# Mutating a helical minibinder against a gammaproteobacterial orphan protein

Target sequence: MNASQPLPDHQKLTVTYRVEPGCLGPQGIDYVDAFCAFAQEQVVDLDADFIHWNIIPRSNKTLAEMEYRVAKKQLTHDKADKYLQVFGKSLDEFEDHIMGESVALIERFFNR

Starting binder, 86 residues: SSAFVRQLRRALVRRIFDYAAEHGLKDALEIIKILYKVKDKLSDENNQKIIKKINELLDEKKSFKEILEEAEKLVKKLKKEEGVSN

In silico complex, binder last:
Amino acid sequence: MNASQPLPDHQKLTVTYRVEPGCLGPQGIDYVDAFCAFAQEQVVDLDADFIHWNIIPRSNKTLAEMEYRVAKKQLTHDKADKYLQVFGKSLDEFEDHIMGESVALIERFFNR
Amino acid sequence: SSAFVRQLRRALVRRIFDYAAEHGLKDALEIIKILYKVKDKLSDENNQKIIKKINELLDEKKSFKEILEEAEKLVKKLKKEEGVSN
Repeated sequence: MNASQPLPDHQKLTVTYRVEPGCLGPQGIDYVDAFCAFAQEQVVDLDADFIHWNIIPRSNKTLAEMEYRVAKKQLTHDKADKYLQVFGKSLDEFEDHIMGESVALIERFFNR
Repeated sequence: SSAFVRQLRRALVRRIFDYAAEHGLKDALEIIKILYKVKDKLSDENNQKIIKKINELLDEKKSFKEILEEAEKLVKKLKKEEGVSN
């Protein structure tokens, strides 16, 4: 059974991760665009069979740090969780993992 | 539960990053790395104790350097109590 074939683009989950400049230190505003471009390249193949990553600066604190869409439609927390369960993940575990990976990416960015 | 502890960890990480601009990114990252290093090595109960301790030290306005030192000390103690000596 071939379970690894990529989904059509309109069925993929778009995961937007918005990066707070403060997470990059006192001069984070100067680095956030470059960091997001770096992080985007680092994760391009991560779960690419069902995820489109969109790593961008968090320009406004009213915007959520994590946002989920399918076919341009924003998903609720519960719907994102149900989507991820199809792939053996829970949303809570997924977001916890992303937070840990973001710390590793920050370290790599400044040590590049 | 595991889900509860994960939510507490994320909240603490967010809190640490909010202060990193004033308190130093390097030490902030070291504290956060401790949280993820012990995540799967210690029980949920002991992970919660570490998270609680760091939050208390932040409430007390301790420096990240002091928090890092106290967190490392607590991790060593809890690893010993869980039998990580062999």

The target is an orphan protein from Gammaproteobacteria, or possibly one domain of it. Its site is mostly helical, with an acidic patch (Asp92, Glu93, Glu95, Asp96 and the loop residue Glu65) leading to a largely nonpolar stretch (Met99, Gly100, Val103, Ile106, Phe110) bordered by Glu107. Residues Gly22 to Pro26 complete it.

The binder meets this surface with helices 1 and 2. Its Arg6, Arg9, Arg10 and Arg14 face the acidic patch, while Val13, Phe17, Leu25, Leu29, Ile32 and Tyr36 cover the nonpolar stretch.

All structures and effects on binding here come from prediction, not measurement. Each mutant is made from, and compared with, the working design, which is the best one up to that point.

## L25M

Computed binding goes down with L25M. In binder helix 2, Leu25 rests against the target's Leu24, Gly25 and Phe110, whereas methionine reaches only Leu24. The flexible, unbranched chain seems to fill this corner less well, and leucine stays.

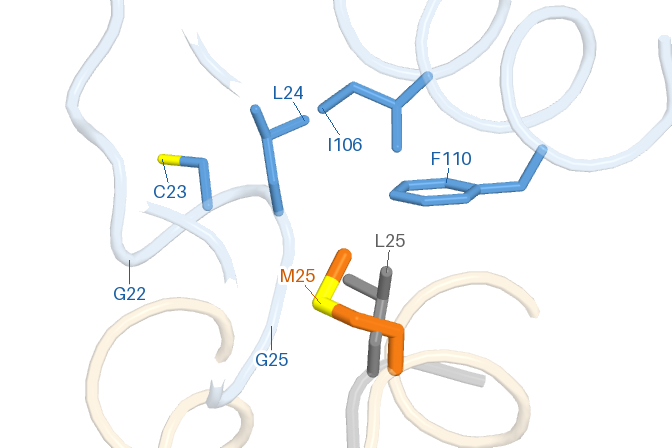
L25M beside target Leu24, Gly25 and Phe110, with the old side chain in gray, the new one in orange and target residues in blue. These views use one predicted model apiece and draw its polar contacts as dashes; the discussion ignores those that don't recur across predictions.

## I32A

I32A, also in helix 2, sends computed binding up. Alanine keeps the contact that isoleucine makes with target Val103, and the binder's Leu25 and Leu29 now reach target Ile106 and Glu107, respectively. A smaller side chain may let the helix settle more snugly. This mutant becomes the working design.

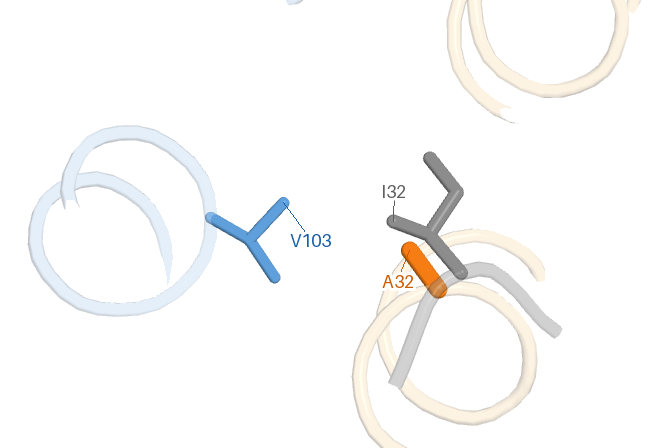
I32A next to target Val103.

## R14S

With R14S in helix 1, computed binding goes down. Arg14 forms a salt bridge with target Glu65 and lies against Met99, but serine only grazes Met99. Binder Arg10 gains a salt bridge to target Glu95 while losing its hydrogen bond to the Asp92 backbone. Arginine's length and charge both appear useful at position 14, and it is kept.

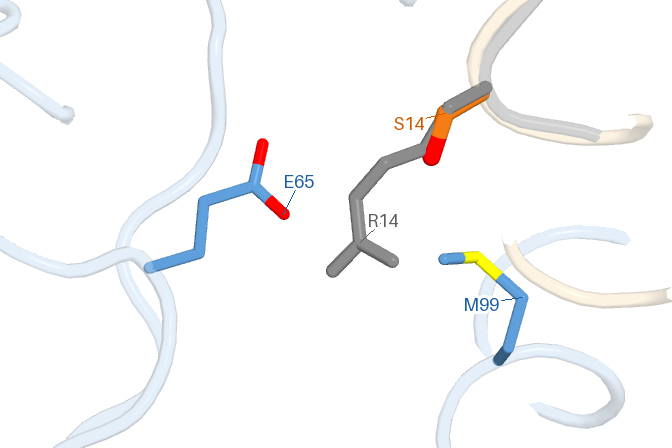
R14S with target Glu65 and Met99.

## Q7K

Computed binding holds steady for Q7K. Glutamine and lysine alike only brush target Asp92 from helix 1, so the added charge finds no firm partner. The working design keeps Gln7.

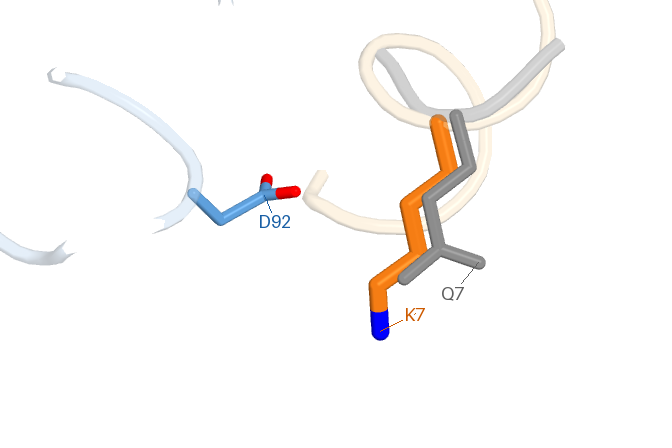
Q7K near target Asp92.

## R6Q

R6Q leaves computed binding about level. Arg6, in helix 1, lies across target Asp92, Glu93 and Asp96 and forms a salt bridge with Asp92. Glutamine retains only the Glu93 and Asp96 contacts, but binder Ala3 now leans on Asp92 and Gln7 hydrogen-bonds to it. These neighbors may make up for the lost bridge. The mutation is not adopted.

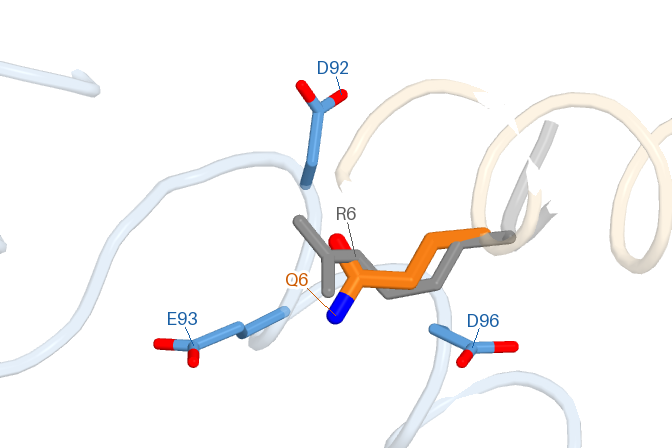
R6Q facing target Asp92, Glu93 and Asp96.

## A3V/L25I/K33F

Computed binding goes down sharply for A3V/L25I/K33F, and the model cannot place this binder reliably. In the working design, Ala3 skims target Asp92, Leu25 touches Leu24, Ile106 and Phe110, and Lys33 forms a salt bridge with Glu107. Phenylalanine cannot make that bridge, and isoleucine branches closer to the backbone than leucine, but no single mutation can be blamed. All are dropped.

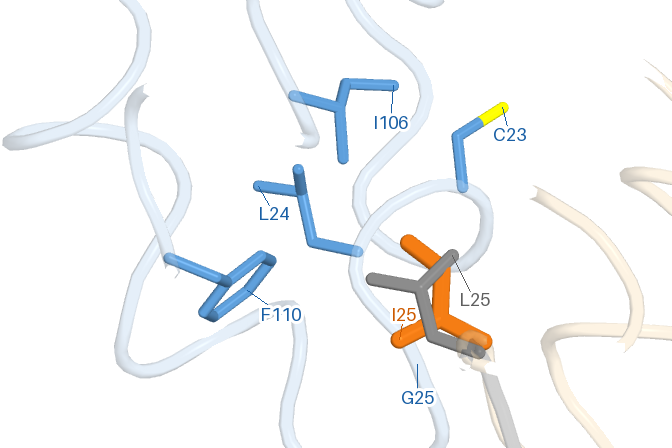
L25I with target Leu24, Ile106 and Phe110.

## Q7F

Q7F takes computed binding down. The faint contact with target Asp92 disappears, and binder Arg10 comes away from target Met99. Since lysine is tolerated here, this acidic edge probably suits a polar side chain better than an aromatic ring. Gln7 remains.

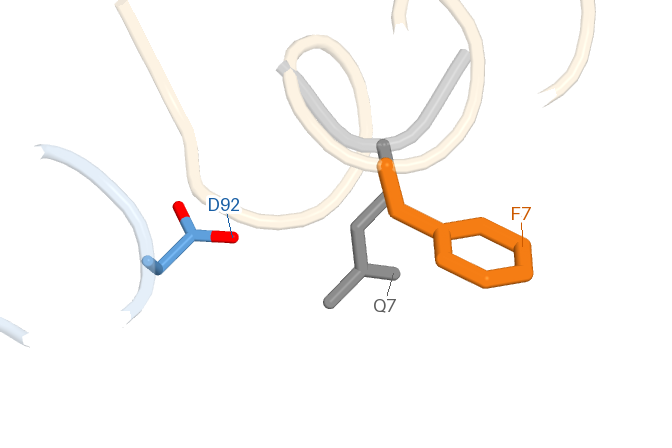
Q7F near target Asp92.

## R10Y

For R10Y, computed binding goes down. From helix 1, Arg10 engages target Asp92 through a salt bridge and a backbone hydrogen bond, and runs along Glu95, Asp96 and Met99. Tyrosine keeps Glu95 and Met99 and hydrogen-bonds to Glu65, but loses Asp92 and Asp96. A neutral ring seems a poor exchange for a cation among so many carboxylates, and arginine is retained.

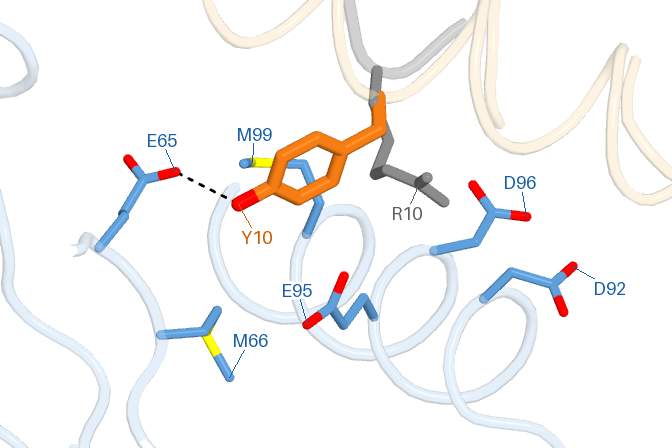
R10Y among target Glu65, Asp92, Glu95, Asp96 and Met99.

## R6D/R10N/Y36W

R6D/R10N/Y36W sends computed binding down steeply, leaving no trustworthy model of the complex. It removes the arginines that pair with target Asp92, adds a negative charge facing the acidic patch, and enlarges the ring that sits on target Asp96, Met99 and Gly100. Repulsion and crowding are both plausible, though they cannot be separated. The working design is unchanged.

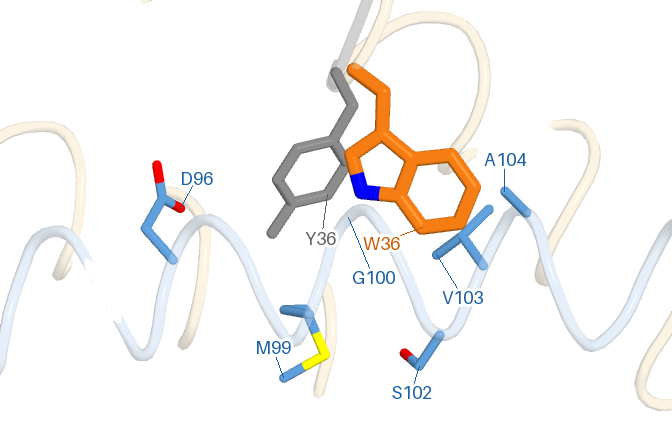
Y36W near target Asp96, Met99 and Gly100, with the mutant superimposed on the working design's pose.

## L29F

Computed binding goes down a long way with L29F. Leu29, in helix 2, touches target Ile106 and Glu107. Phenylalanine keeps Ile106 but trades Glu107 for Phe110, and binder Leu25 loses its own contact with Ile106. The larger ring may disturb a fit that the two leucines share, so Leu29 stays.

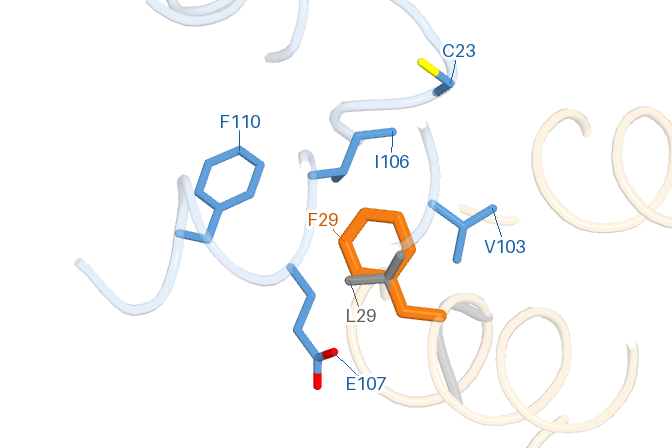
L29F with target Ile106, Glu107 and Phe110.

## A32V

A32V brings computed binding far down. Valine touches target Val103 just as alanine does, but contacts shift elsewhere: binder Leu25 exchanges target Ile106 for Gly25, and Arg10 loses Asp96 and Met99. Both valine and the original isoleucine branch at the beta carbon, and that bulk near the backbone may alter how the binder seats. Alanine is kept.

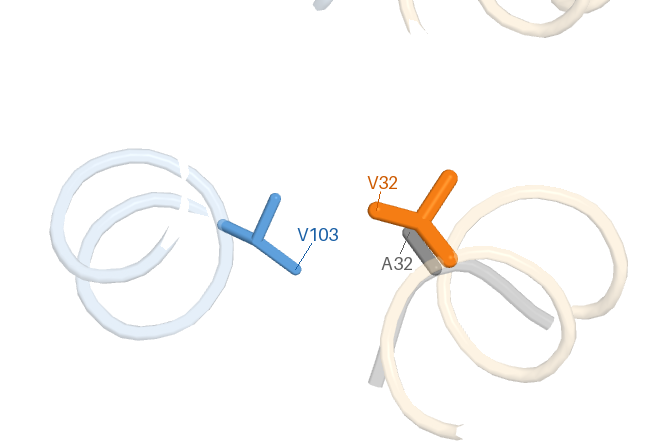
A32V next to target Val103.

## R9V/E22V/Y36K

With R9V/E22V/Y36K, computed binding goes down heavily. Binder position 9 swaps a salt bridge with target Asp96 for a contact with Met99, while position 22 stays off the target. Lys36 reaches only target Gly100, where tyrosine also covers Asp96 and Met99. Binder Arg6 loses target Glu93, and Ala21 gains a backbone hydrogen bond to target Gly22. The weaker hold on Asp96 is a likely cause, but no mutation is isolated, and none is kept.

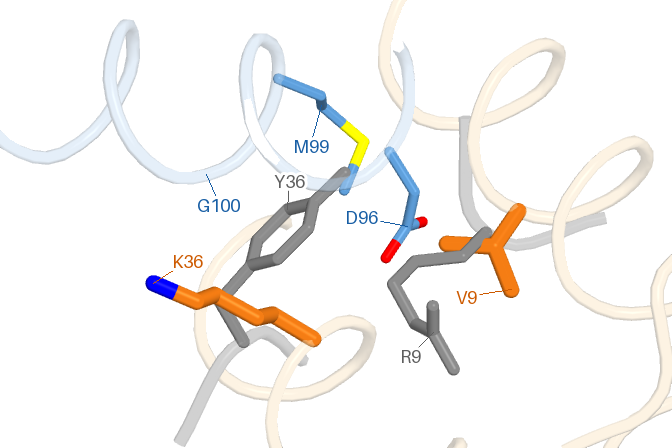
Y36K and R9V with target Asp96, Met99 and Gly100.

## A21W

Computed binding goes down markedly for A21W. Ala21, late in helix 1, sits against target Gly22, whereas tryptophan lies on Pro26 instead. Glycine allows a close approach, which the large indole probably prevents. Ala21 remains.

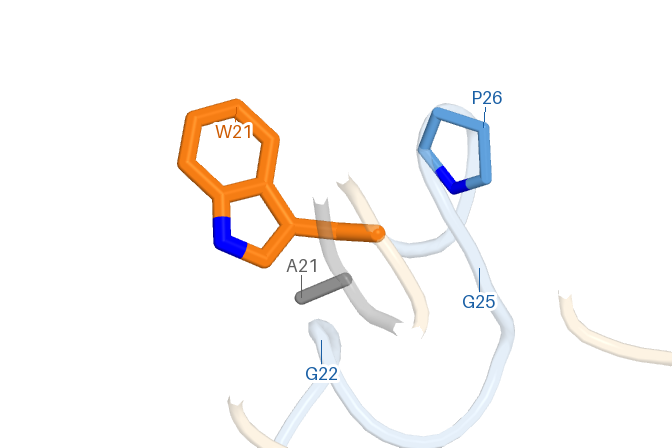
A21W near target Gly22, Gly25 and Pro26.

## F4K/R6Y/L8A

For F4K/R6Y/L8A, all in helix 1, computed binding goes up. Tyr6 covers target Asp92, Glu93 and Asp96 as arginine does, though without the salt bridge. Binder Gln7 now rests on Asp92 and hydrogen-bonds to it, and Arg10 gains a salt bridge with Glu95. Positions 4 and 8 make no lasting contact before or after, so any effect of theirs is presumably indirect. The credit belongs to the set, which joins I32A in the working design.

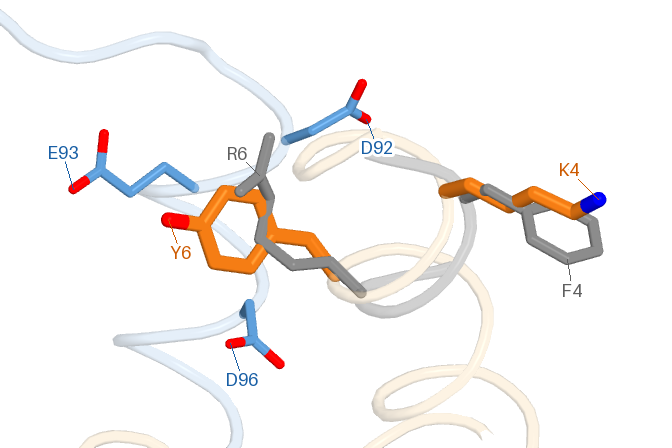
R6Y and F4K, with target Asp92, Glu93 and Asp96.

## F17V

F17V drives computed binding down sharply. From helix 1, Phe17 spans target Cys23 and Val103, but valine reaches only Cys23. The ring's size is probably needed to bridge these two parts of the site, and it stays.

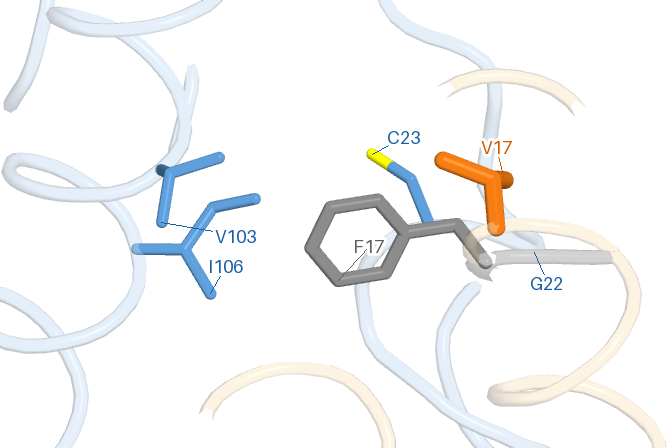
F17V with target Cys23 and Val103.

## Q7K/A32W/Y36K

Computed binding goes far down with Q7K/A32W/Y36K. Lys7 replaces a hydrogen bond to target Asp92 with a salt bridge, and Trp32 spreads over Gly100 as well as Val103. Lys36 leaves the target, giving up tyrosine's hydrogen bonds to the Asp96 side chain and backbone and its contacts with Met99 and Gly100.

Binder Leu29 also loses target Ile106, and Glu30 and Lys33 draw back from Glu107, although Ala21 gains a backbone hydrogen bond to Gly22. This suggests that helix 2 is displaced, without showing which mutation is responsible. The set is dropped.

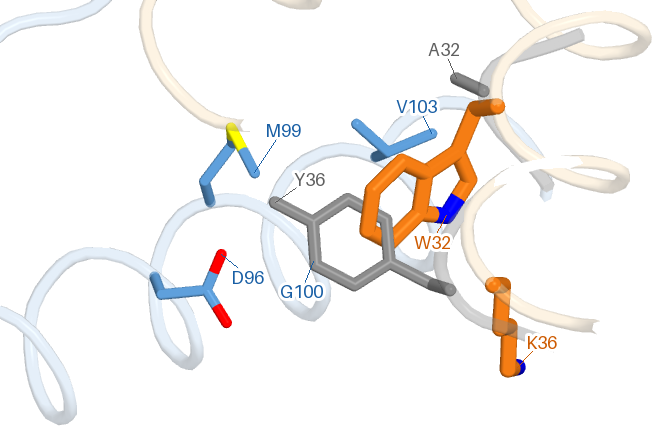
Y36K and A32W with target Asp96, Met99, Gly100 and Val103.

## A3H

A3H leaves computed binding essentially unchanged. Alanine hardly reaches target Asp92, while histidine lies against it and forms a hydrogen bond. An exposed bond at the start of helix 1 may gain little over bonding to water. Ala3 is kept.

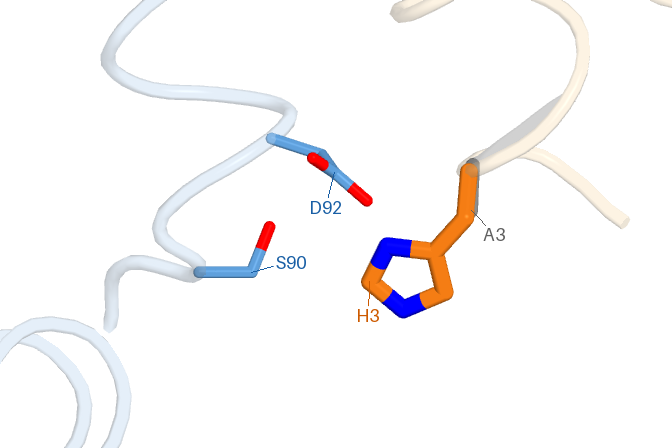
A3H near target Ser90 and Asp92.

## S1D/Y6R/Q48K

With S1D/Y6R/Q48K, computed binding goes down. Arg6 restores the salt bridge to target Asp92, but binder Gln7 loses its hold on that residue. Asp1, replacing a serine that is clear of the target, puts a negative charge near target Asp96. Position 48, in helix 3, remains away from the interface. Repulsion and the Gln7 loss may contribute, and the mutant is set aside.

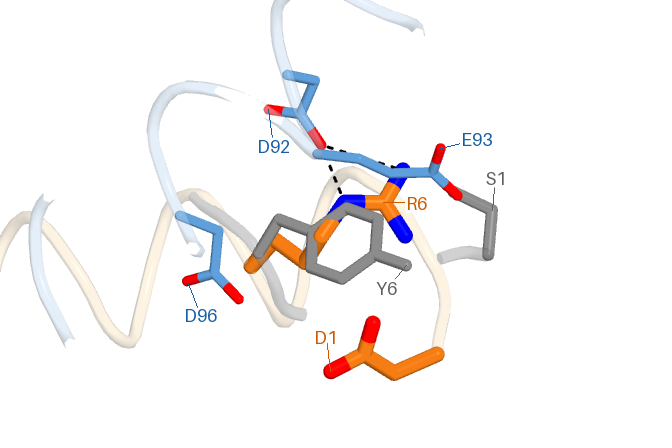
Y6R and S1D with target Asp92, Glu93 and Asp96.

## S1D/Y6R/F64L

Computed binding stays about the same for S1D/Y6R/F64L. Again Arg6 bridges to target Asp92, Asp1 nears Asp96 and Gln7 disengages. Here binder Arg10 also loses its salt bridge with target Glu95, while Leu29 gains Val103. Position 64, in helix 4, is off the target with either side chain.

The shared S1D/Y6R pair is therefore not necessarily harmful, and the contacts do not clearly explain why the two mutants differ. The working design stands.

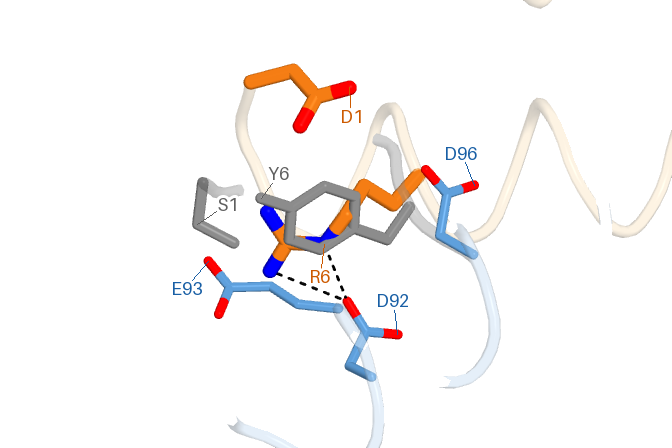
Y6R and S1D near target Asp92, Glu93 and Asp96.

## The final design

The best design overall carries F4K/R6Y/L8A/I32A. Its computed binding is far above that of the starting binder, and its interface is predicted with confidence.

Final sequence: SSAKVYQARRALVRRIFDYAAEHGLKDALEIAKILYKVKDKLSDENNQKIIKKINELLDEKKSFKEILEEAEKLVKKLKKEEGVSN

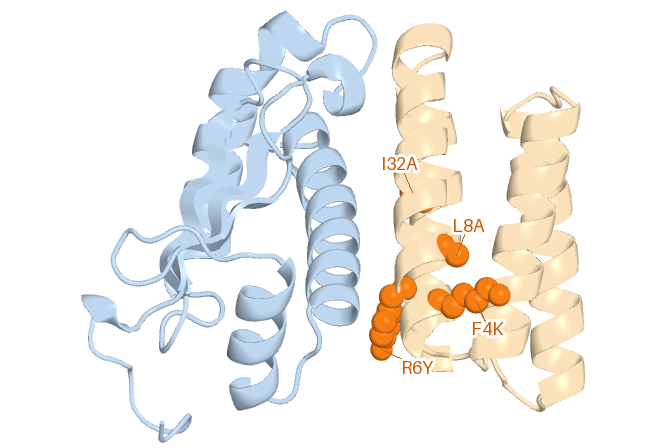
The whole final complex, with the target in pale blue, the binder in pale orange and the side chains that differ from the start as orange spheres.

## What this target wants

At the acidic patch, the predictions favor long, positive side chains: binder Arg10 against target Glu95, Asp96 and Met99, and Arg14 against Glu65. Binder Arg9 and Lys39 pair with target Asp96, and Lys33 with Glu107, though none is tested alone. Extra charge or hydrogen bonding at the edge brings no predicted gain. Binder position 6 accepts arginine, glutamine or tyrosine, position 3 alanine or histidine, and position 7 does better polar than aromatic.

Across the nonpolar stretch, the predictions favor closely matched shapes. Binder Phe17 bridges target Cys23 and Val103, Val13 rests on Met99, and Leu25 and Leu29 share Ile106. Alanine suits binder position 21, opposite target Gly22, and position 32, opposite Val103. Binder Tyr36 covers target Met99 and Gly100 while hydrogen-bonding to Asp96. Every mutant replacing it fares much worse, though always alongside other mutations.

The changes to avoid, by these predictions, are added bulk at binder positions 21, 29 and 32, a small side chain at 17, methionine at 25, and loss of the arginine at 10 or 14.